# Tuning a nanobody against a charged helical surface

The target, a four helix bundle protein from Niastella vici, offered a site where small hydrophobic side chains lay among acidic and basic ones. A binder to such a surface has to cover the nonpolar parts while compensating the charged groups that it strips of water.

Target sequence: MSINTFLDLEVYQLAHKFAMKIFEITHRFPPEEKYSLTDQIRRSSRSIAVNTAEGWGKRLYVGNFKRHLVDGMGSLEESKSWLLFAKDCNYIAIDIYNQLFAEAEVLGSKLRRLYDNWKDFNT

Starting nanobody (VHH): EVQLVESGGGLVQAGGSLRLSCAASGFTFSIYTMYWYRQAPGKEREWVAAIDSDGGTIYADSVKGRFTISRDNSKNTVYLQMNSLKPEDTAVYYCNVDVLISRVYWRDYWGQGTQVTVSS

In silico complex, binder last:
């Protein structure tokens, strides 16, 4: 359990995976979504990982780390909403939606646990 | 050589129960989230439940309150207890894991599946 960089954080690894899957599926979205749904879901999904990395960089200040974790949780919920639109617009297959939804639920659970437990790792 | 092997499927009457098992090998089981999915004939595969490395559980709405996912890290096994079974639960049930093969790169693995048939 040696965590030397943000790359060693489980929540970062899961968030990066989620964002890369979003990148791949949105490659096939219609061109008219390029500056709307595609842009928005790519931004929000990447923001989850970026917030965990930025929070890690500020981790000596517990409040700053936790604030970034909350921002990451918010970006995850935004991404889930964009995913629902992508499903309802028929841009993604239902099985792909179901897989991404399951991953989002796991990532959210891990983010919440890191938030609740930060400081316990230092005792 | 990650392997996932499901078992415990069968034919059961509506209202009945079954317990599925998934034996895992070829990776460090205790640190990964394990998933159950199902696929009915002619339908898309759907997520059923997940259990993370800390024992946290998450369920699809369609099975919440009826199904329970659990794990035994000493046996490298994940379970799905299915109660109050309905004909719409008829499907092939798959065990699934994403394994971290380097710092941020993942590989997706699936079992062969086990058939569950619920008769009315």
């Amino acid at each position: 359990m040696s965590i030397n960089t943000f790359l060693d954080l489980e929540v970062y690894q899961l968030a990066h995976k989620f964002a890369m899957k979003i990148f791949e599926i949105t490659h096939r979205f219609p061109p008219e979504e390029k500056y709307s749904l595609t842009d928005q879901i790519r931004r929000s999904s990447r923001s989850i990982a970026v917030n965990t990395a930025e929070g890690w960089g500020k981790r000596l200040y517990v409040g700053n780390f936790k604030r970034h974790l909350v921002d990451g949780m918010g970006s995850l919920e935004e991404s889930k909403s964009w995913l629902l639109f992508a499903k309802d617009c028929n841009y993604i297959a239902i099985d792909i939606y179901n897989q991404l939804f399951a991953e989002a639920e796991v990532l959210g659970s891990k983010l919440r646990r890191l938030y609740d437990n930060w400081k316990d790792f230092n005792t | 050589e990650v392997q996932l092997v499901e078992s415990g499927g069968g034919l059961v009457q509506a209202g009945g129960s079954l317990r599925l098992s998934c034996a895992a090998s070829g990776f460090t089981f205790s640190i990964y989230t394990m998933y159950w999915y199902r696929q009915a004939p002619g339908k898309e595969r759907e997520w059923v439940a997940a259990i993370d490395s800390d024992g946290g559980t998450i369920y699809a709405d369609s099975v919440k309150g009826r199904f329970t996912i659990s794990r035994d890290n000493s046996k490298n096994t994940v379970y799905l207890q299915m109660n109050s079974l309905k004909p719409e639960d008829t499907a092939v049930y798959y065990c699934n894991v994403d394994v971290l093969i380097s710092r941020v790169y993942w590989r997706d693995y699936w079992g062969q599946g086990t058939q569950v048939t619920v008769s009315s």

All structures here were computer models, and every effect on binding was predicted from them rather than measured. Residues are numbered sequentially along each chain, with no antibody scheme.

At the start, the binder's CDR1 and CDR2 loops faced the target helix bearing A102, V106, K110 and R113. Its framework met the stretch from target I94 to A102, while CDR3 lay mainly against target residues from L7 to K21. Each variant was built on the best design so far, called the baseline, and replaced it only if predicted to bind better.

## 1. I58V

Binder I58, in CDR2, rested against target E105 and V106. Shortening it to valine was predicted to improve binding greatly, and this variant became the baseline.

Valine kept both contacts with one carbon fewer, so it may have let the loop settle more comfortably on the helix. Nearby, binder S53 gave up its hydrogen bond to target K110, and binder D54 came close to the like-charged target E10.

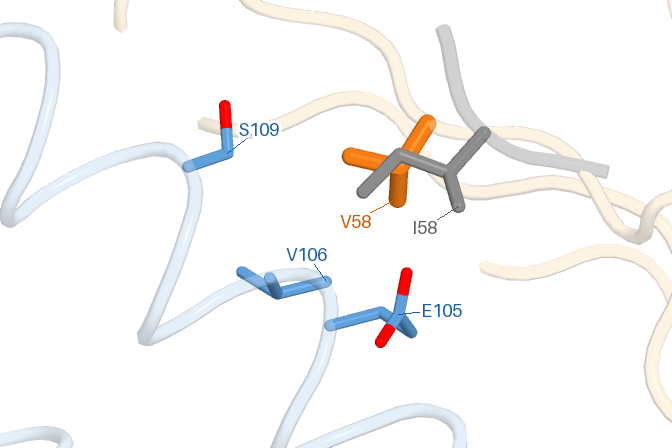
I58V beside target E105, V106 and S109, with the old side chain in gray, the new one in orange and target residues in blue. Dashes in these pictures mark polar contacts in a single prediction; the discussion ignores those that don't recur across predictions.

## 2. D52M + G56S + V58M

In CDR2, D52 formed salt bridges with target K110 and R113, G56 grazed R113, and V58 lay against E105 and V106. Computed binding went down sharply.

The variant could not be placed reliably on the target. Losing the aspartate's charge was a plausible cause, though this variant could not separate the three substitutions.

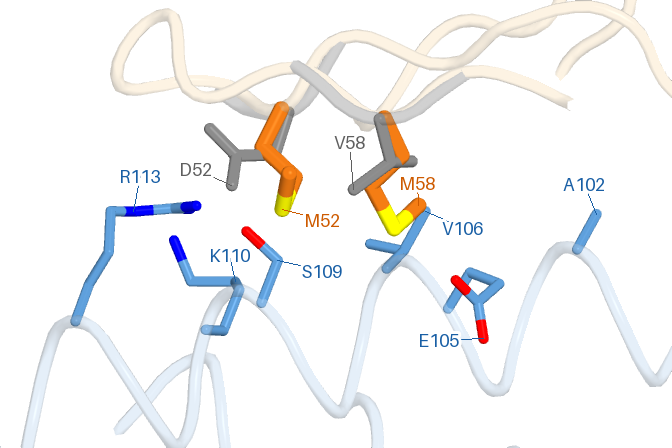
D52M and V58M laid onto the baseline pose, near target E105, V106, K110 and R113.

## 3. V58Y

Tyrosine replaced the binder valine that touched target E105 and V106. The modelled interaction got weaker.

Y58 reached the same two residues, but the binder shifted. Its T33 lost target V106 and its Y35 lost A102 and V106, while its W47 picked up N98 and Q99. Accommodating the ring probably pulled CDR1 off its hydrophobic patch.

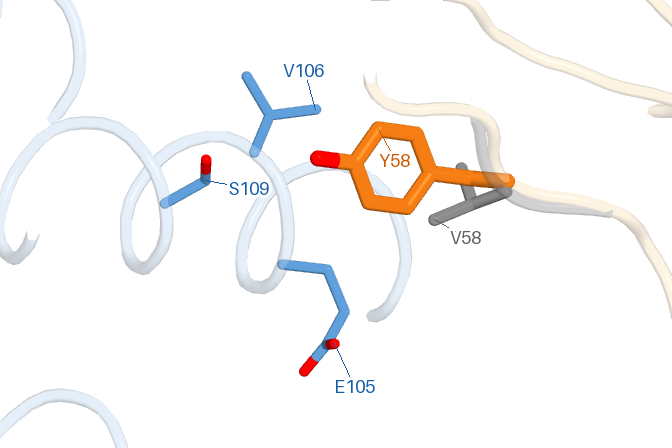
V58Y near target E105, V106 and S109, with the old binder laid onto the new pose.

## 4. G56P

G56 in CDR2 made only glancing contact with target R113. Proline here was predicted to be strongly deleterious.

P56 did lean on R113, but binder Y35 lost target A102, and binder S53 lost the hydrogen bond it made to target E10 in the baseline. Proline forbids many backbone shapes open to glycine, so it may have distorted the loop.

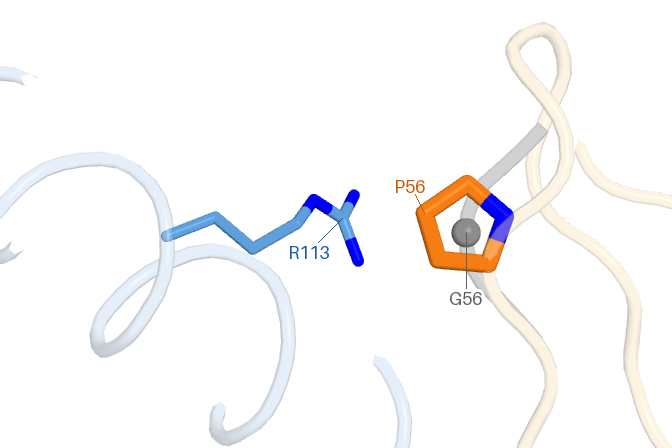
G56P next to target R113.

## 5. I101E

I101 in CDR3 had no lasting contact with the target. Its substitution by glutamate was predicted to be neutral and was not kept.

E101 found no partner either, which probably explains why the added charge mattered so little.

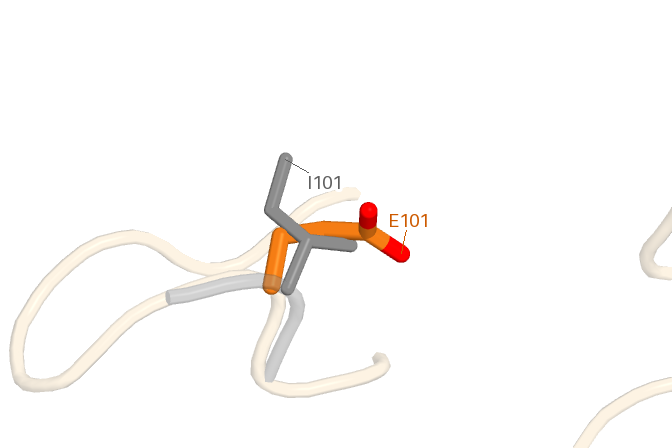
I101E, with no target residue near enough to draw.

## 6. Y35N + D52L + S53A

Y35 in CDR1 covered target A102 and V106. In CDR2, D52 paired with target K110 and R113, and S53 hydrogen-bonded to E10. Together, the substitutions were predicted to impair binding severely.

No dependable bound arrangement emerged. An aromatic ring, a charge and a hydrogen-bonding serine had vanished at once, and any of these losses could have contributed.

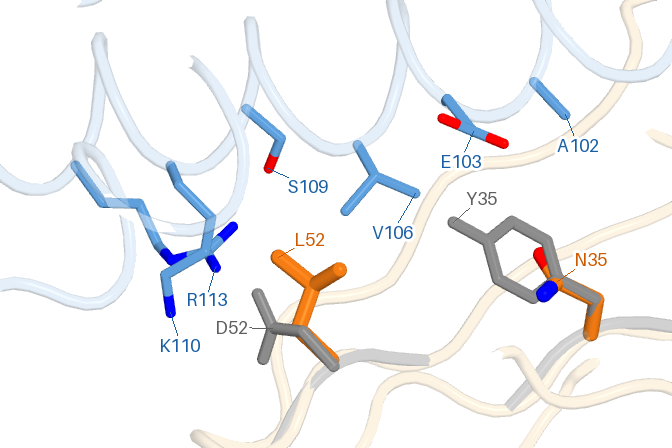
D52L and Y35N laid onto the baseline pose, near target A102, V106, K110 and R113.

## 7. T33L + G56N + V58K

T33 in CDR1 touched target V106, binder G56 skimmed target R113, and binder V58 met target E105 and V106. With all three enlarged, the modelled interaction got much weaker.

The binder's position became uncertain. Lysine might in principle have paired with target E105, but crowding against the helix may have outweighed any such gain. No single substitution could be blamed.

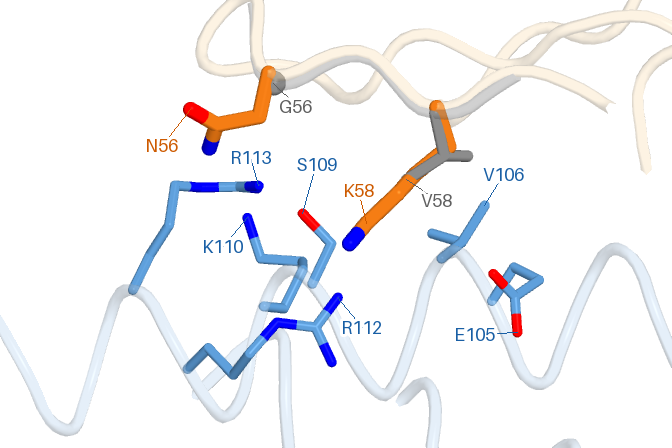
V58K and G56N laid onto the baseline pose, near target E105, V106, S109 and R113.

## 8. V99I

Binder V99, in CDR3, lacked a consistent target partner. Computed binding stayed about level with isoleucine, so valine remained.

I99 also stayed out of steady contact, suggesting that the extra carbon had no target surface to cover.

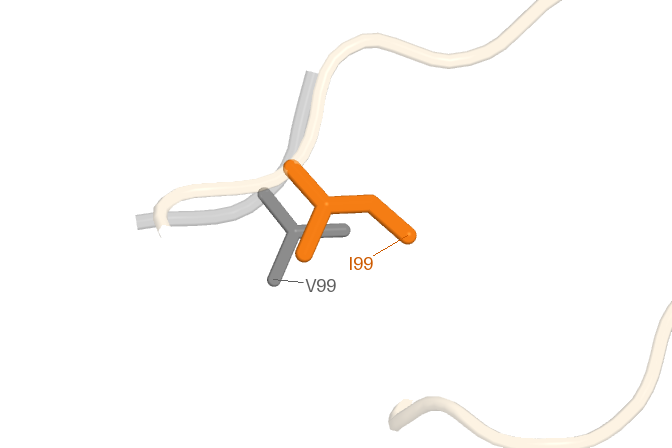
V99I, with no target residue within drawing range.

## 9. A50R

A50 in CDR2 only brushed target V106. Arginine in its place sent computed binding steeply down.

The models gave no trustworthy complex. A long, charged side chain was probably hard to fit where a methyl group had faced a nonpolar residue.

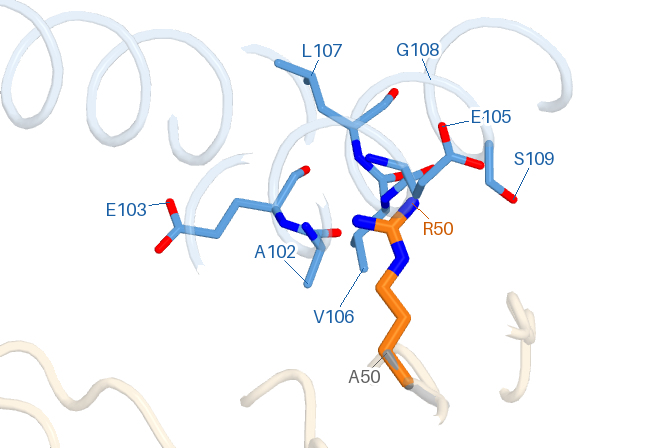
A50R laid onto the baseline pose, near target A102, E103, E105 and V106.

## 10. D52Q

Binder D52, the salt-bridge partner of target K110 and R113, was changed on its own to glutamine. This was predicted to be highly deleterious.

No well-defined binding mode remained. Glutamine can form hydrogen bonds but is longer and uncharged, which suggests that the two basic residues needed a compact, negative partner.

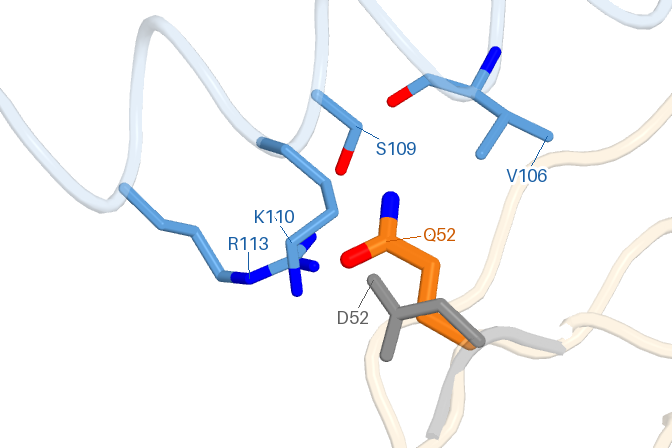
D52Q laid onto the baseline pose, near target K110 and R113.

## 11. S53H

S53 in CDR2 made a hydrogen bond to target E10. Histidine there was predicted to impair binding.

H53 still hydrogen-bonded to E10 and also pressed against it, so the contacts did not explain the decline. One possibility is that the ring screened the glutamate from water at some cost.

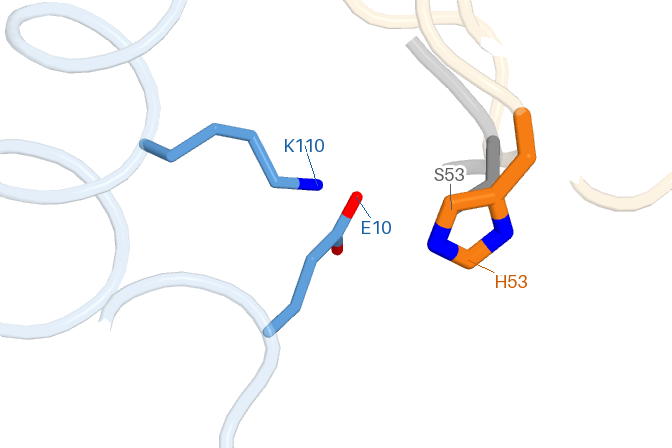
S53H with target E10 and K110.

## 12. S53Y

The same binder serine, bonded to target E10, next became tyrosine. Computed binding went down by a wide margin.

Y53 lay against E10 without a hydrogen bond. Both rings may have crowded the carboxylate, with tyrosine faring worse than histidine because it offered no polar bond in return.

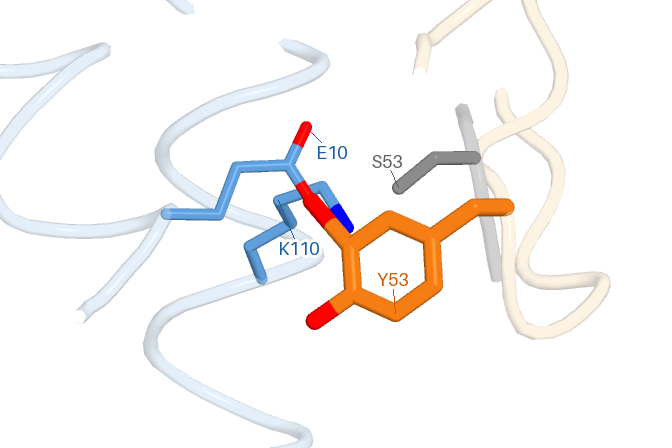
S53Y with target E10 and K110.

## 13. V58M

Binder V58, seated on target E105 and V106, was changed to methionine alone. The modelled interaction became far weaker.

M58 retained both contacts and added target S109, so touching more did not help. Isoleucine, tyrosine and methionine all trailed valine, suggesting limited room here, although size alone did not explain why methionine fared worse than tyrosine.

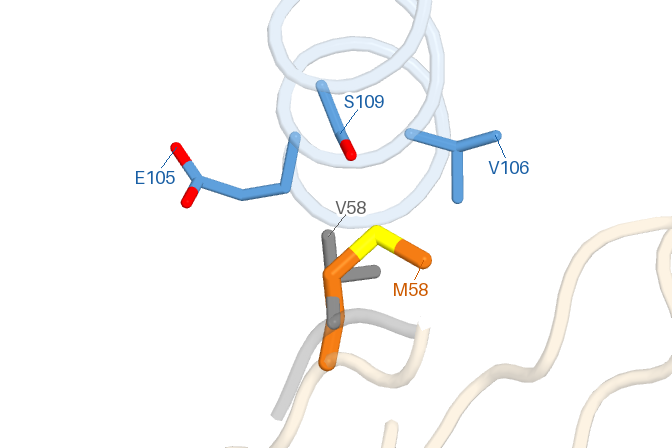
V58M beside target E105, V106 and S109.

## 14. A50F

Phenylalanine replaced binder A50, which had been in marginal contact with target V106. It was predicted to impair binding heavily.

F50 contacted target A102, E103 and V106, but the binder moved, and its T33 and Y35 lost their hold on the A102 and V106 patch. New hydrogen bonds from binder Y35 to target E103 and binder Y37 to target Q99 apparently could not compensate. As with arginine, bulk was the likely problem.

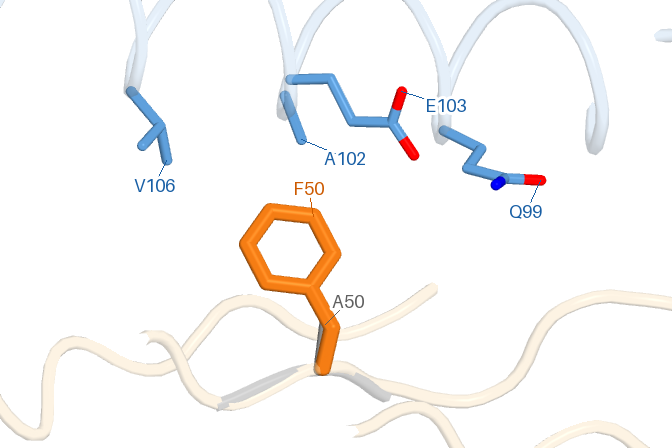
A50F near target Q99, A102, E103 and V106, with the old binder laid onto the new pose.

## 15. Y32N + Y105V + R107K

Binder Y32 lay in CDR1, and Y105 and R107 in CDR3, none in persistent contact with the target. The combination was predicted to be beneficial, and all three substitutions entered the baseline.

The new side chains made no steady contacts either. However, binder R103 regained its starting contact with target L7 and its salt bridge to D8, while binder D98 drew against target K17. The benefit may have come indirectly through the shape of CDR3, and could not be assigned to one substitution.

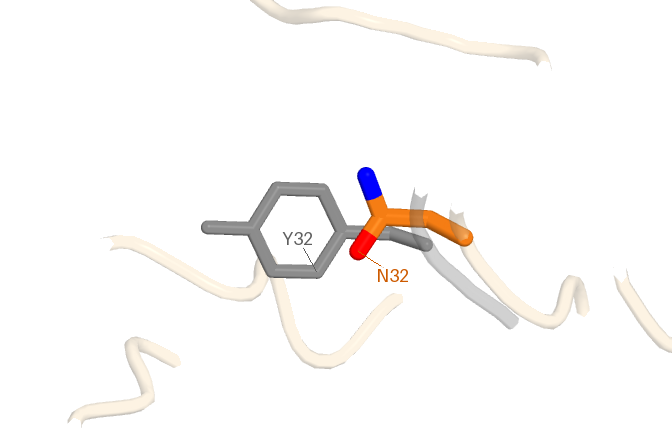
Y32N, with no target residue close enough to show.

## 16. D52R

Arginine reversed the charge of binder D52, which paired with target K110 and R113. Computed binding fell drastically.

The variant found no convincing placement, plausibly because a positive side chain now faced two others. Every variant that removed this aspartate had ended the same way.

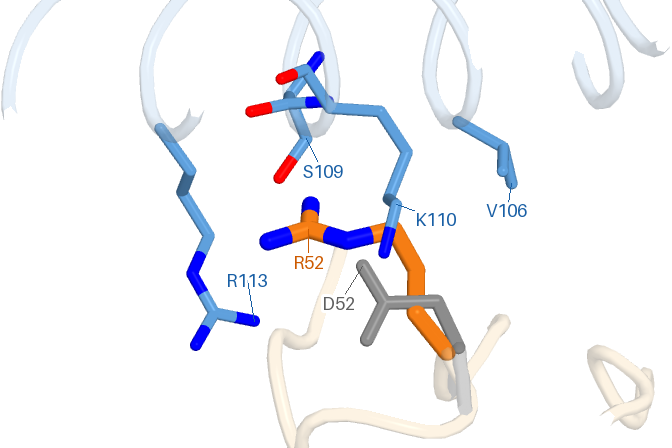
D52R laid onto the baseline pose, near target K110 and R113.

## 17. F29S

F29 in CDR1 had no stable contact with the target. With serine there, the modelled interaction got stronger, and the substitution was kept.

S29 did not engage the target itself. Instead, binder N32 gained a hydrogen bond to target E10 and binder W106 one to the backbone of Q13, although binder D98 lost its packing against K17 and its salt bridge to K21. Removing the ring may have let CDR1 rearrange and bring N32 within reach.

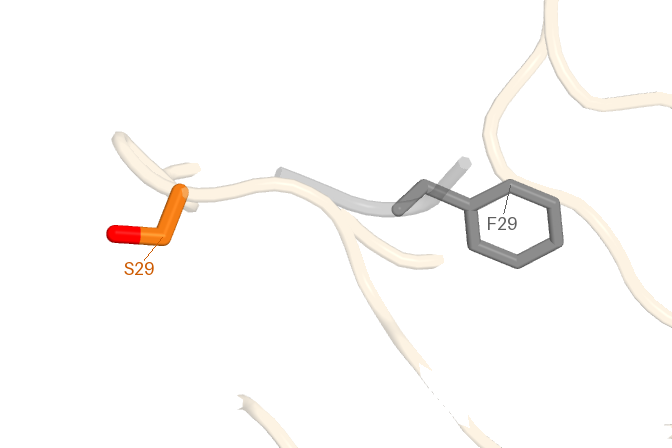
F29S, with the old binder laid onto the new pose and no target residue near enough to draw.

## The resulting design

The best design carried F29S + Y32N + I58V + Y105V + R107K and was predicted to bind far better than the starting nanobody.

Final sequence: EVQLVESGGGLVQAGGSLRLSCAASGFTSSINTMYWYRQAPGKEREWVAAIDSDGGTVYADSVKGRFTISRDNSKNTVYLQMNSLKPEDTAVYYCNVDVLISRVVWKDYWGQGTQVTVSS

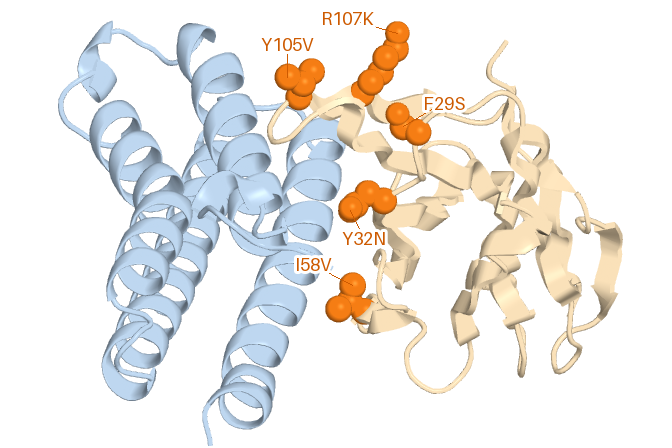
The whole final complex, with the target in pale blue, the binder in pale orange and side chains that differ from the start as orange spheres.

## What this target wants from a binder

The predictions favored a close fit around target A102, E105 and V106, supplied by binder T33, Y35 and W47, with a compact valine at 58 and a small alanine at 50. Beside that patch, they favored aspartate at 52 to pair with target K110 and R113, a small hydrogen-bonding serine at 53 facing E10, and glycine at 56.

Other parts of the modelled interface were never varied. In CDR3, D98 and R103 formed salt bridges with target K17 and D8, V104 covered Y12 and H16, and W106 lay on Q13, L14 and K17. In the framework, R45 paired with target D95, and Y37 and W110 met Q99.

The predictions disfavored extra bulk at binder positions 50, 53 and 58, proline at 56, and loss of the negative charge at 52. They favored trimming a side chain already in contact, along with certain substitutions just outside the interface that appeared to help the loops present their contacting residues.